# Shaping an antibody against mRNA interferase

Our target is mRNA interferase from Bacillota: MVNKWEIYFCNLNPTQGSEQQGKRPVLVISNDAVNHVLPVSTVLPLSSVKAGHKVYPTEVFLSSKTSGLPKDSVAMCQQIRTLSHDRFENLVSTLQDVDLQDEIKEALRQYLEL

We start from this antibody Fv, its heavy (HC) and light (LC) chains each numbered sequentially: VH: QVQLQESGPGLVKPSETLSLTCTVSGFIMDDSYLHWVRQAPGKGLEWLGVIIYGDEIYYNTPFTSRLTISVDTSKNQFSLKLSSVTAADTAVYYCARLGRYGTSHWGQGTLVTVSS VL: EIVLTQSPDFQSVTPKEKVTITCRASQSIDGFLHWYQQKPDQSPKLLIKHASRLQSGIPSRFSGSGSGTDFTLTINSLEAEDAATYYCQQSYSYPVTFGQGTKLEIK

Modelled complex:
């Protein structure tokens, strides 16, 4: 069962064009009422970052300790996607830091002009 | 529960180094923006600097030659050193976790007086 | 460096009146403007984040508006406990800067 603020690896195949293929970490941002009723959930992809990466306003930094991933990453609001639950593989962790949750919500509001 | 607390000497002699430590709990320092801010008596808030993700540091321009911010993630601490202090450095010093979108948690502040 | 200029510097107000405090940025900061209240001998307390988002636990008589360069904090029906100094703060770019402050006193 997929829950809000969970981090999963998701299989993005099949893809088209220049879309990145394969397994990617994602953060679930859709609410649980929807997650538990519909066969889809909305996520932010996580991308690993290198030293010196500038974190843009549409991104929120997550350390490897927080995400449970091998590397530091950013959650990318500009890459928001809705995925079928069939694409969800292993659960990695749950984002529990309320301040980071709030920062992600505000980054989404800024990006979407809500 | 997020908490930050400043500690260090309340009295520093002119020309010496002011040294403060902020002890934190309830969050991971490695993905935080951790700031030092001060306030002279009766004056406004003055930003000193930030350590970002436990690694990248920015200082406010007037302080670049005198200010050092450092972190010890194993102790959940980050620190301020301000060298060559004068009476103008007398202030309440705050540590804070400040997010880009406005989330904030502040320490209670500690008064440091620079006096002979 | 982004300069934040608050207006007024000081205001003496009667309870129950509406108070408006402005913050003007020297360049666009989109919505990256936050408002704090500070009472004597206390740390700053967040009121409004990201221009208009009321912080949890803050009374609904406080509101924020604006984007770009011009921002407003409004206190609707001022209460005696609202006597304090108010600061705006931008998080758009480093260095982080604060407005010079607005002191509200009760008549």
């Amino acid at each position: 069962m997929v829950n809000k603020w969970e981090i999963y690896f998701c299989n993005l195949n099949p893809t088209q064009g220049s879309e990145q293929q394969g397994k990617r970490p994602v953060l679930v941002i859709s609410n649980d009422a929807v997650n538990h009723v519909l066969p889809v959930s909305t996520v932010l992809p996580l991308s690993s970052v290198k030293a010196g990466h500038k974190v843009y306003p549409t991104e929120v930094f997550l350390s490897s300790k927080t995400s449970g991933l091998p590397k530091d990453s950013v959650a990318m609001c500009q890459q928001i996607r809705t995925l079928s639950h069939d694409r969800f593989e292993n659960l990695v962790s749950t984002l529990q830091d309320v301040d980071l949750q709030d920062e992600i919500k505000e980054a989404l509001r800024q990006y979407l002009e809500l | 529960q997020v908490q930050l607390q400043e500690s260090g000497p309340g009295l520093v002699k002119p020309s010496e180094t002011l040294s403060l430590t902020c002890t934190v709990s309830g969050f991971i320092m490695d993905d935080s923006y951790l700031h030092w801010v001060r306030q002279a008596p009766g004056k406004g808030l003055e930003w000193l600097g930030v350590i970002i993700y436990g690694d990248e540091i920015y200082y406010n321009t007037p302080f670049t030659s005198r200010l050092t911010i450092s972190v010890d993630t194993s102790k959940n601490q980050f620190s301020l050193k301000l060298s060559s202090v004068t009476a103008a450095d007398t202030a309440v010093y705050y540590c804070a976790r400040l997010g880009r979108y406005g989330t904030s948690h502040w320490g209670q502040g500690t008064l440091v007086t620079v006096s002979s | 460096e982004i300069v934040l200029t608050q207006s007024p510097d000081f205001q003496s107000v009667t309870p129950k009146e509406k108070v408006t405090i402005t913050c003007r940025a020297s360049q666009s900061i989109d919505g990256f403007l936050h408002w704090y209240q500070q009472k004597p001998d206390q740390s700053p307390k967040l009121l409004i984040k990201h221009a208009s988002r009321l912080q949890s636990g803050i009374p609904s008589r406080f509101s924020g508006s604006g984007s770009g360069t011009d921002f407003t904090l409004t206190i609707n029906s001022l209460e005696a406990e609202d006597a304090a100094t108010y600061y705006c703060q931008q998080s758009y770019s480093y260095p982080v800067t604060f407005g010079q402050g607005t002191k509200l006193e009760i008549k």

Nothing here is measured; all structures and binding effects are computational predictions.

## HC Gly102Arg and HC Thr103Asn

HC Gly102 grazes the target's Glu103, while HC Thr103 hydrogen-bonds to it and rests against Asp99. (Residues without HC or LC are always the target's.) With these replacements, predicted binding suffers, so the starting design remains our parent, the best so far. The arginine finds no steady partner, and the asparagine engages only Asp99. Letting go of Glu103 probably hurts.

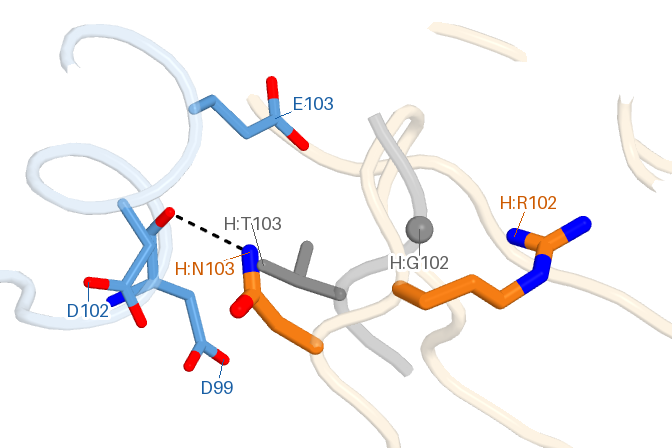
HC Gly102Arg and HC Thr103Asn near target Asp99, Asp102 and Glu103, with old side chains gray, new ones orange and target residues blue. In every panel, a dashed line is a polar contact in that particular model; a bond that most other predictions lack is treated as absent in the text.

## HC Ile28Thr and HC Asp30Glu

In CDR-H1, both original residues lean on Lys65, the aspartate forming a salt bridge. Computed binding strength is higher than the parent's, so we carry both replacements forward. Glutamate preserves the bridge, while threonine keeps the packing and adds a hydrogen bond to Thr66. That bond may explain the gain, though neither replacement is tested alone.

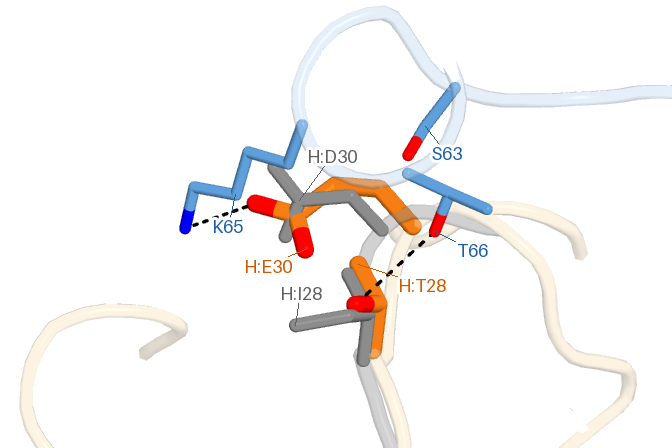
HC Ile28Thr and HC Asp30Glu beside target Ser63, Lys65 and Thr66.

## HC Asp55Val and LC His50Glu

HC Asp55 brushes Ala51 and Gly52; LC His50 hydrogen-bonds to Glu106 and Gln110. This mutant is expected to bind far less avidly than the parent. No reliable bound structure emerges, but we can suspect repulsion between the new glutamate and Glu106.

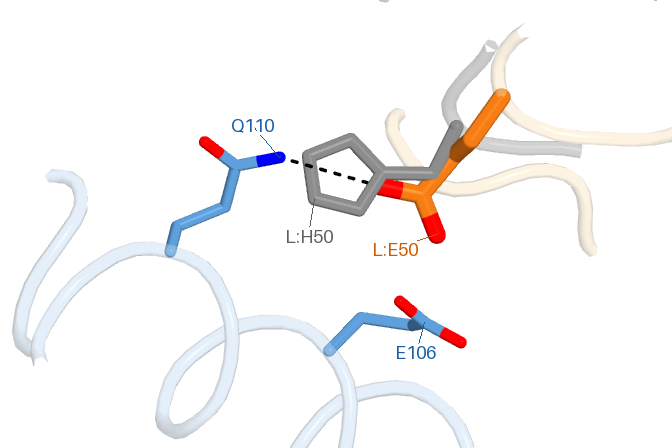
LC His50Glu with target Glu106 and Gln110.

## HC Gly99Tyr and LC Arg53Tyr

HC Gly99 just reaches Glu103, and LC Arg53 pairs with Glu106 despite nearby Arg109. The variant is predicted to associate less readily than the parent. Both tyrosines find packing, and the LC one hydrogen-bonds to Leu114's backbone. That apparently cannot repay losing the salt bridge and the backbone bonds from HC Gly102 and HC Thr103 to Glu103.

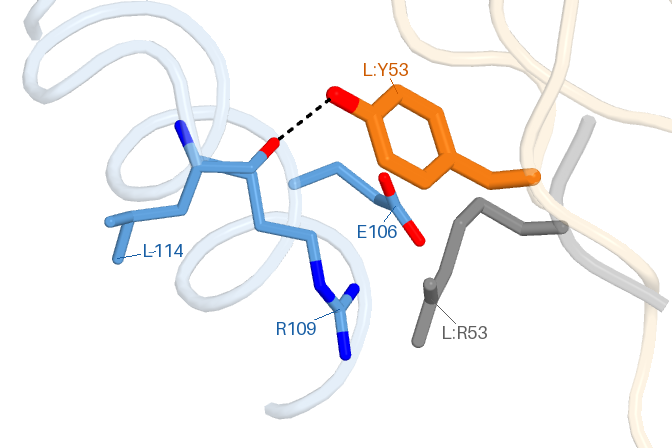
LC Arg53Tyr among target Glu106, Arg109 and Leu114.

## HC Asp55Ala and HC Gly102Asp

HC Asp55 skims Ala51 and Gly52, while HC Gly102, in this parent, offers Glu103 a backbone hydrogen bond. Here, modelled binding suffers badly. The antibody cannot be placed with confidence, plausibly because we have put a carboxylate beside the acidic Glu103.

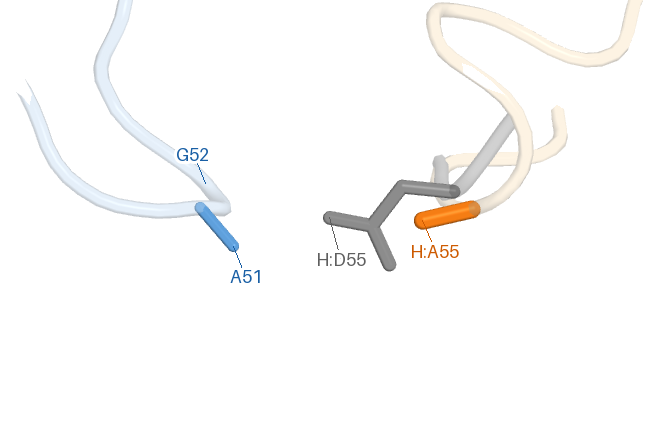
HC Asp55Ala, laid onto the parent's pose, near target Ala51 and Gly52.

## HC Arg97Lys and LC Lys49Asn

Now for some salt bridges: HC Arg97 spans Asp97 and Asp99, and framework residue LC Lys49 meets Asp102. Predicted binding strength seems lower than the parent's. The new lysine reaches only Asp99, the asparagine abandons Asp102, and some backbone bonds to Glu103 disappear. This acidic patch seems to want well-placed positive charges.

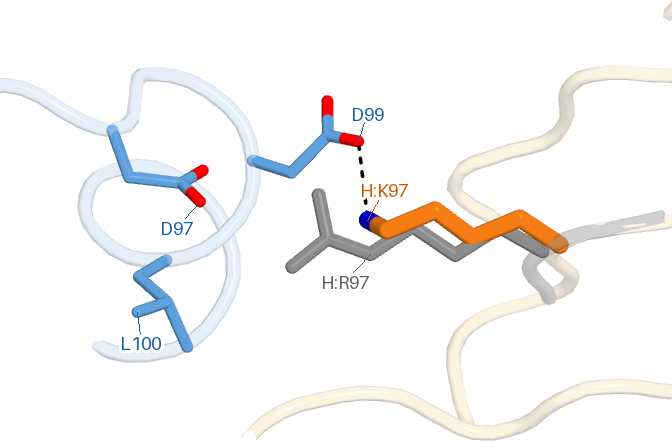
HC Arg97Lys beside target Asp97, Asp99 and Leu100.

## HC Gly54Val and LC Tyr94Phe

Neither original residue, in CDR-H2 and CDR-L3 respectively, steadily touches the target. The mutant is predicted to bind more avidly, and becomes our parent. The new residues make no steady contact either, and LC Phe32 slips off Gln110, so the contacts don't explain this gain.

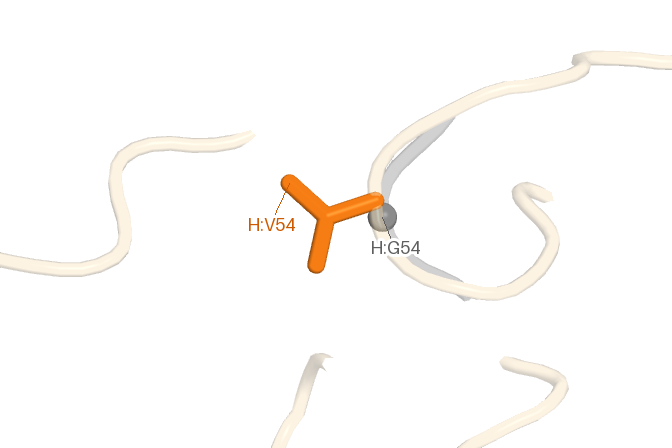
HC Gly54Val, with no target residue close enough to draw.

## HC Asp55His and HC Tyr101Trp

HC Asp55 grazes Gly52. HC Tyr101 lies along the helix bearing Glu103, Glu106, Ala107 and Gln110, and hydrogen-bonds to Pro57's backbone. We expect this variant to associate about as readily as the parent, which stays. Histidine has no steady partner. Tryptophan covers the same helix and trades the Pro57 bond for packing, suggesting another large aromatic can serve.

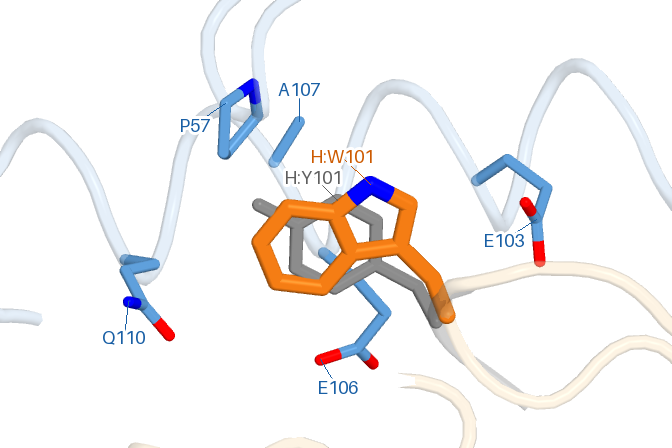
HC Tyr101Trp against target Pro57, Glu103, Glu106, Ala107 and Gln110.

## HC Asp55His and LC His50Gln

This step repeats the replacement near Gly52 and changes the histidine that bonds to Glu106 and Gln110. Predicted binding is essentially unaffected, and we keep the parent. Glutamine retains only packing against Glu106, but LC Phe32 returns to Gln110, perhaps compensating.

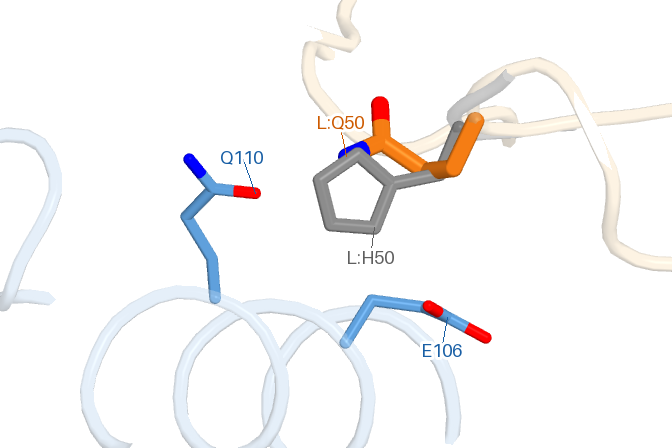
LC His50Gln with target Glu106 and Gln110.

## HC Phe27His and HC Tyr53Met

HC Phe27 hardly reaches Asp97, whereas HC Tyr53 sits against Val55 and Phe61. Computed binding strength falls far below the parent's, with no trustworthy pose to inspect. Flexible methionine may cover that hydrophobic patch less well than a flat ring, though the histidine could share the blame.

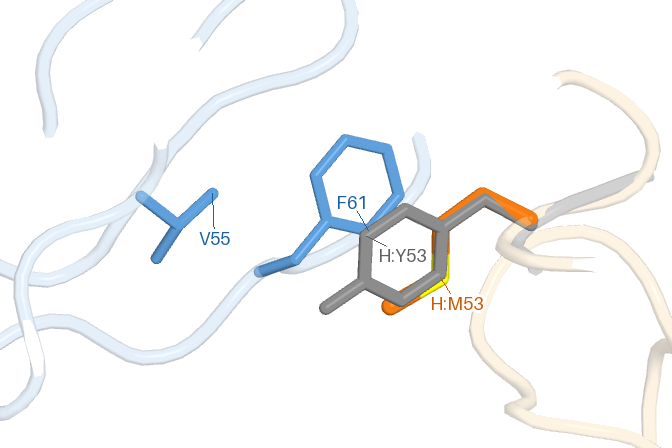
HC Tyr53Met beside target Val55 and Phe61.

## LC Phe32Trp and LC His50Thr

LC Phe32 currently lacks a steady contact; LC His50 holds Glu106 and Gln110. The mutant is expected to bind less avidly than the parent. Tryptophan reaches Gln110, but threonine scarcely meets Glu106, and HC Gly102 loses its bond to Glu103. The added packing seems too little to cover the lost hydrogen bonds.

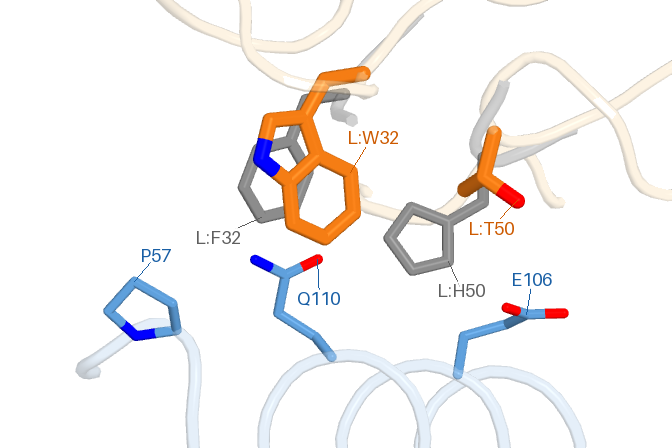
LC Phe32Trp and LC His50Thr near target Pro57, Glu106 and Gln110.

## HC Asp31Lys and LC Asp30Glu

HC Asp31 hydrogen-bonds to Ser63 and Thr66 and nestles against Leu100; LC Asp30 merely brushes Gln110. The variant is predicted to associate far less readily than the parent. No convincing complex results. Lysine is the likelier culprit, being long, positive and unable to accept hydrogen bonds as aspartate does.

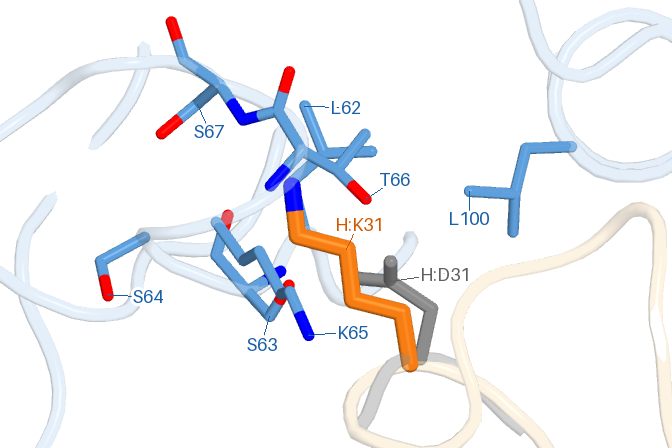
HC Asp31Lys, laid onto the parent's pose, near target Leu62 through Ser67 and Leu100.

## HC Asp31Ala and HC Tyr101Asn

Here we change both the aspartate holding Ser63 and Thr66 and the tyrosine linking Pro57 to the helix. Modelled binding suffers severely. Alanine loses the aspartate's hydrogen bonds; asparagine bonds to Glu103 but misses Pro57 and Gln110. The LC Lys49 salt bridge also goes, suggesting that shrinking these residues unsettles the wider interface.

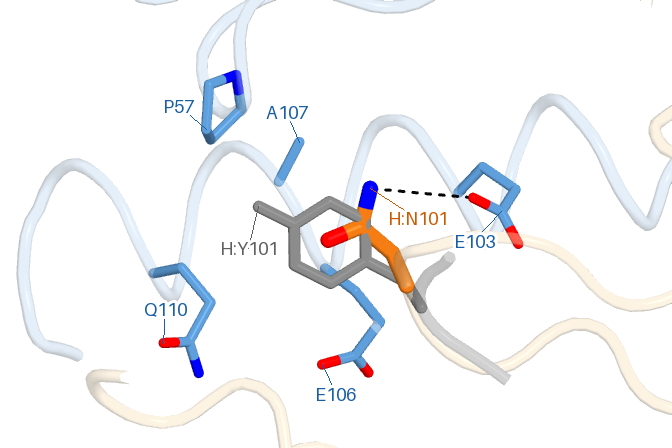
HC Tyr101Asn with target Pro57, Glu103, Glu106, Ala107 and Gln110.

## HC Arg97Tyr and HC Arg100Trp

HC Arg97 bridges Asp97 and Asp99, while HC Arg100 hydrogen-bonds to the backbone of Val55 and Tyr56. Predicted binding strength is far lower than the parent's. The binding geometry is uncertain, but removing two positive charges facing an acidic surface is a plausible cause.

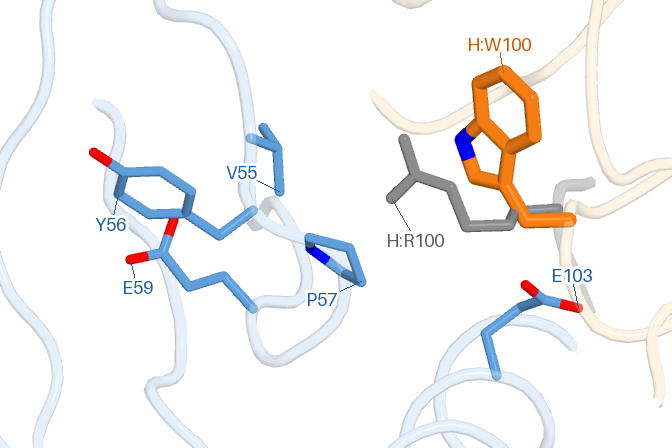
HC Arg100Trp near target Val55, Tyr56, Pro57, Glu59 and Glu103.

## HC Asp31Thr and HC Tyr101Arg

We return to the aspartate at Ser63 and Thr66 and the tyrosine on the helix. We expect this mutant to bind far less avidly than the parent. It yields no dependable pose. Presumably threonine cannot stand in for a carboxylate, or arginine for an aromatic ring, or both.

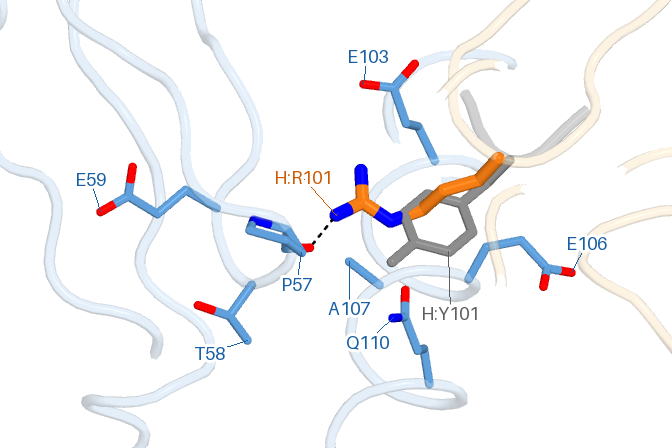
HC Tyr101Arg among target Pro57 through Glu59, Glu103, Glu106, Ala107 and Gln110.

## HC Tyr53Gly and HC Arg100Ile

HC Tyr53 covers Val55 and Phe61, and HC Arg100 grips the backbone of Val55 and Tyr56. The modelled variant associates much less readily than the parent. Glycine leaves the patch bare, and isoleucine keeps only the bond from its own backbone to Glu103. Releasing this target loop probably explains much of the loss.

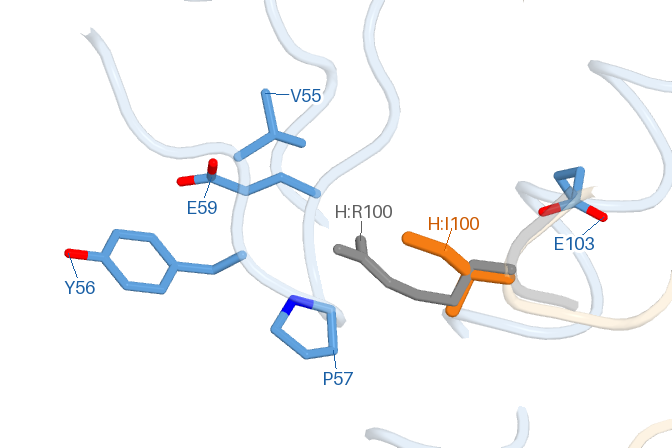
HC Arg100Ile near target Val55, Tyr56, Pro57, Glu59 and Glu103.

## HC Tyr53Leu and LC His50Ala

This step changes the ring on Val55 and Phe61 along with the histidine at Glu106 and Gln110. Predicted binding suffers. Leucine keeps Phe61 but misses Val55, and alanine only rests against Glu106. Since losing the histidine's hydrogen bonds was tolerated with glutamine, reduced packing may matter more here.

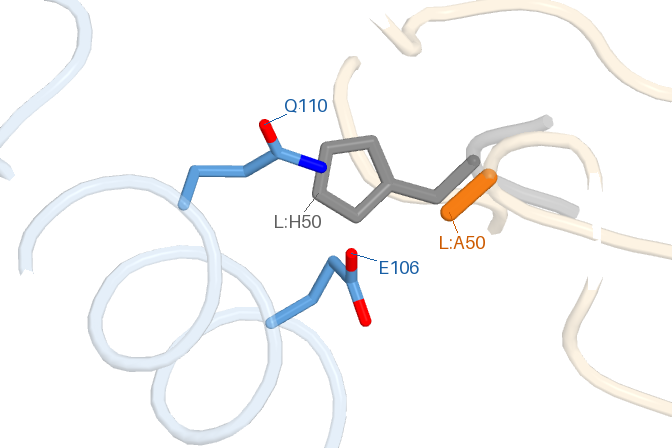
LC His50Ala with target Glu106 and Gln110.

## HC Tyr33Arg and HC Asp55Glu

HC Tyr33 has no steady contact, and HC Asp55 only skims Gly52. Computed binding strength is higher than the parent's, and we keep both replacements. The longer glutamate lies against Ala51 and hydrogen-bonds to Gly52's backbone, while HC Glu56 and HC Tyr58 newly engage Lys54. This broader CDR-H2 footprint probably helps; the arginine makes no steady contact but could contribute indirectly.

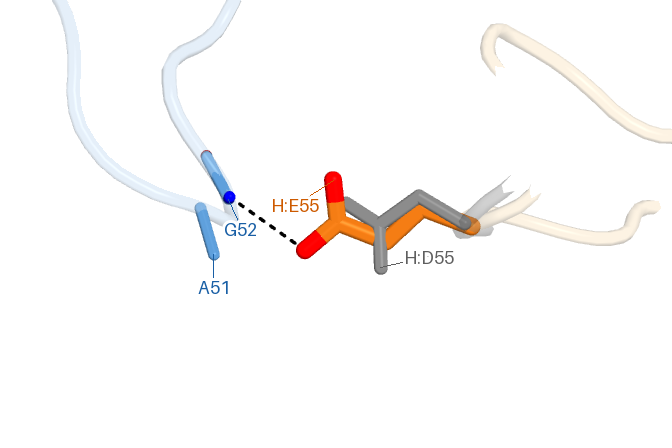
HC Asp55Glu beside target Ala51 and Gly52.

## The replacements together

Our best design carries HC Ile28Thr, HC Asp30Glu, HC Tyr33Arg, HC Gly54Val, HC Asp55Glu and LC Tyr94Phe. It is predicted to bind far better than the starting antibody, with a confidently modelled interface.

Here is its sequence: VH: QVQLQESGPGLVKPSETLSLTCTVSGFTMEDSRLHWVRQAPGKGLEWLGVIIYVEEIYYNTPFTSRLTISVDTSKNQFSLKLSSVTAADTAVYYCARLGRYGTSHWGQGTLVTVSS VL: EIVLTQSPDFQSVTPKEKVTITCRASQSIDGFLHWYQQKPDQSPKLLIKHASRLQSGIPSRFSGSGSGTDFTLTINSLEAEDAATYYCQQSYSFPVTFGQGTKLEIK

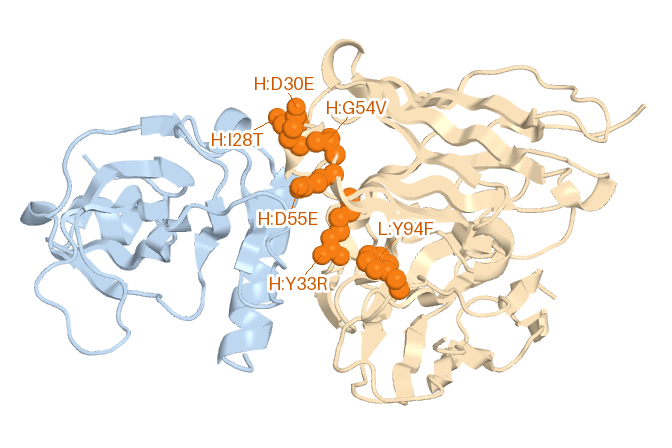
The final complex, target pale blue and antibody pale orange, with side chains that differ from the start as orange spheres.

So what does this target want? Our replacements come in pairs, so lessons about single positions are inferences.

Along the acidic helix, the predictions favor positive partners: HC Arg97 for Asp97 and Asp99, LC Lys49 for Asp102, and LC Arg53 for Glu106. They favor a large aromatic at HC 101, with HC Gly102 and HC Thr103 cradling Glu103. LC 50 suits histidine or glutamine.

On the neighboring loops and strand, they favor HC Asp31 for hydrogen bonding, HC Tyr53 over the hydrophobic patch, and HC Arg100 against the target's backbone. The predicted gains leave this core intact and come around its edge, where HC Thr28 and HC Glu55 add hydrogen bonds.

Finally, the predictions argue against new acids facing Glu103 or Glu106, against shrinking the aromatic anchors, and against trading salt bridges for bulk.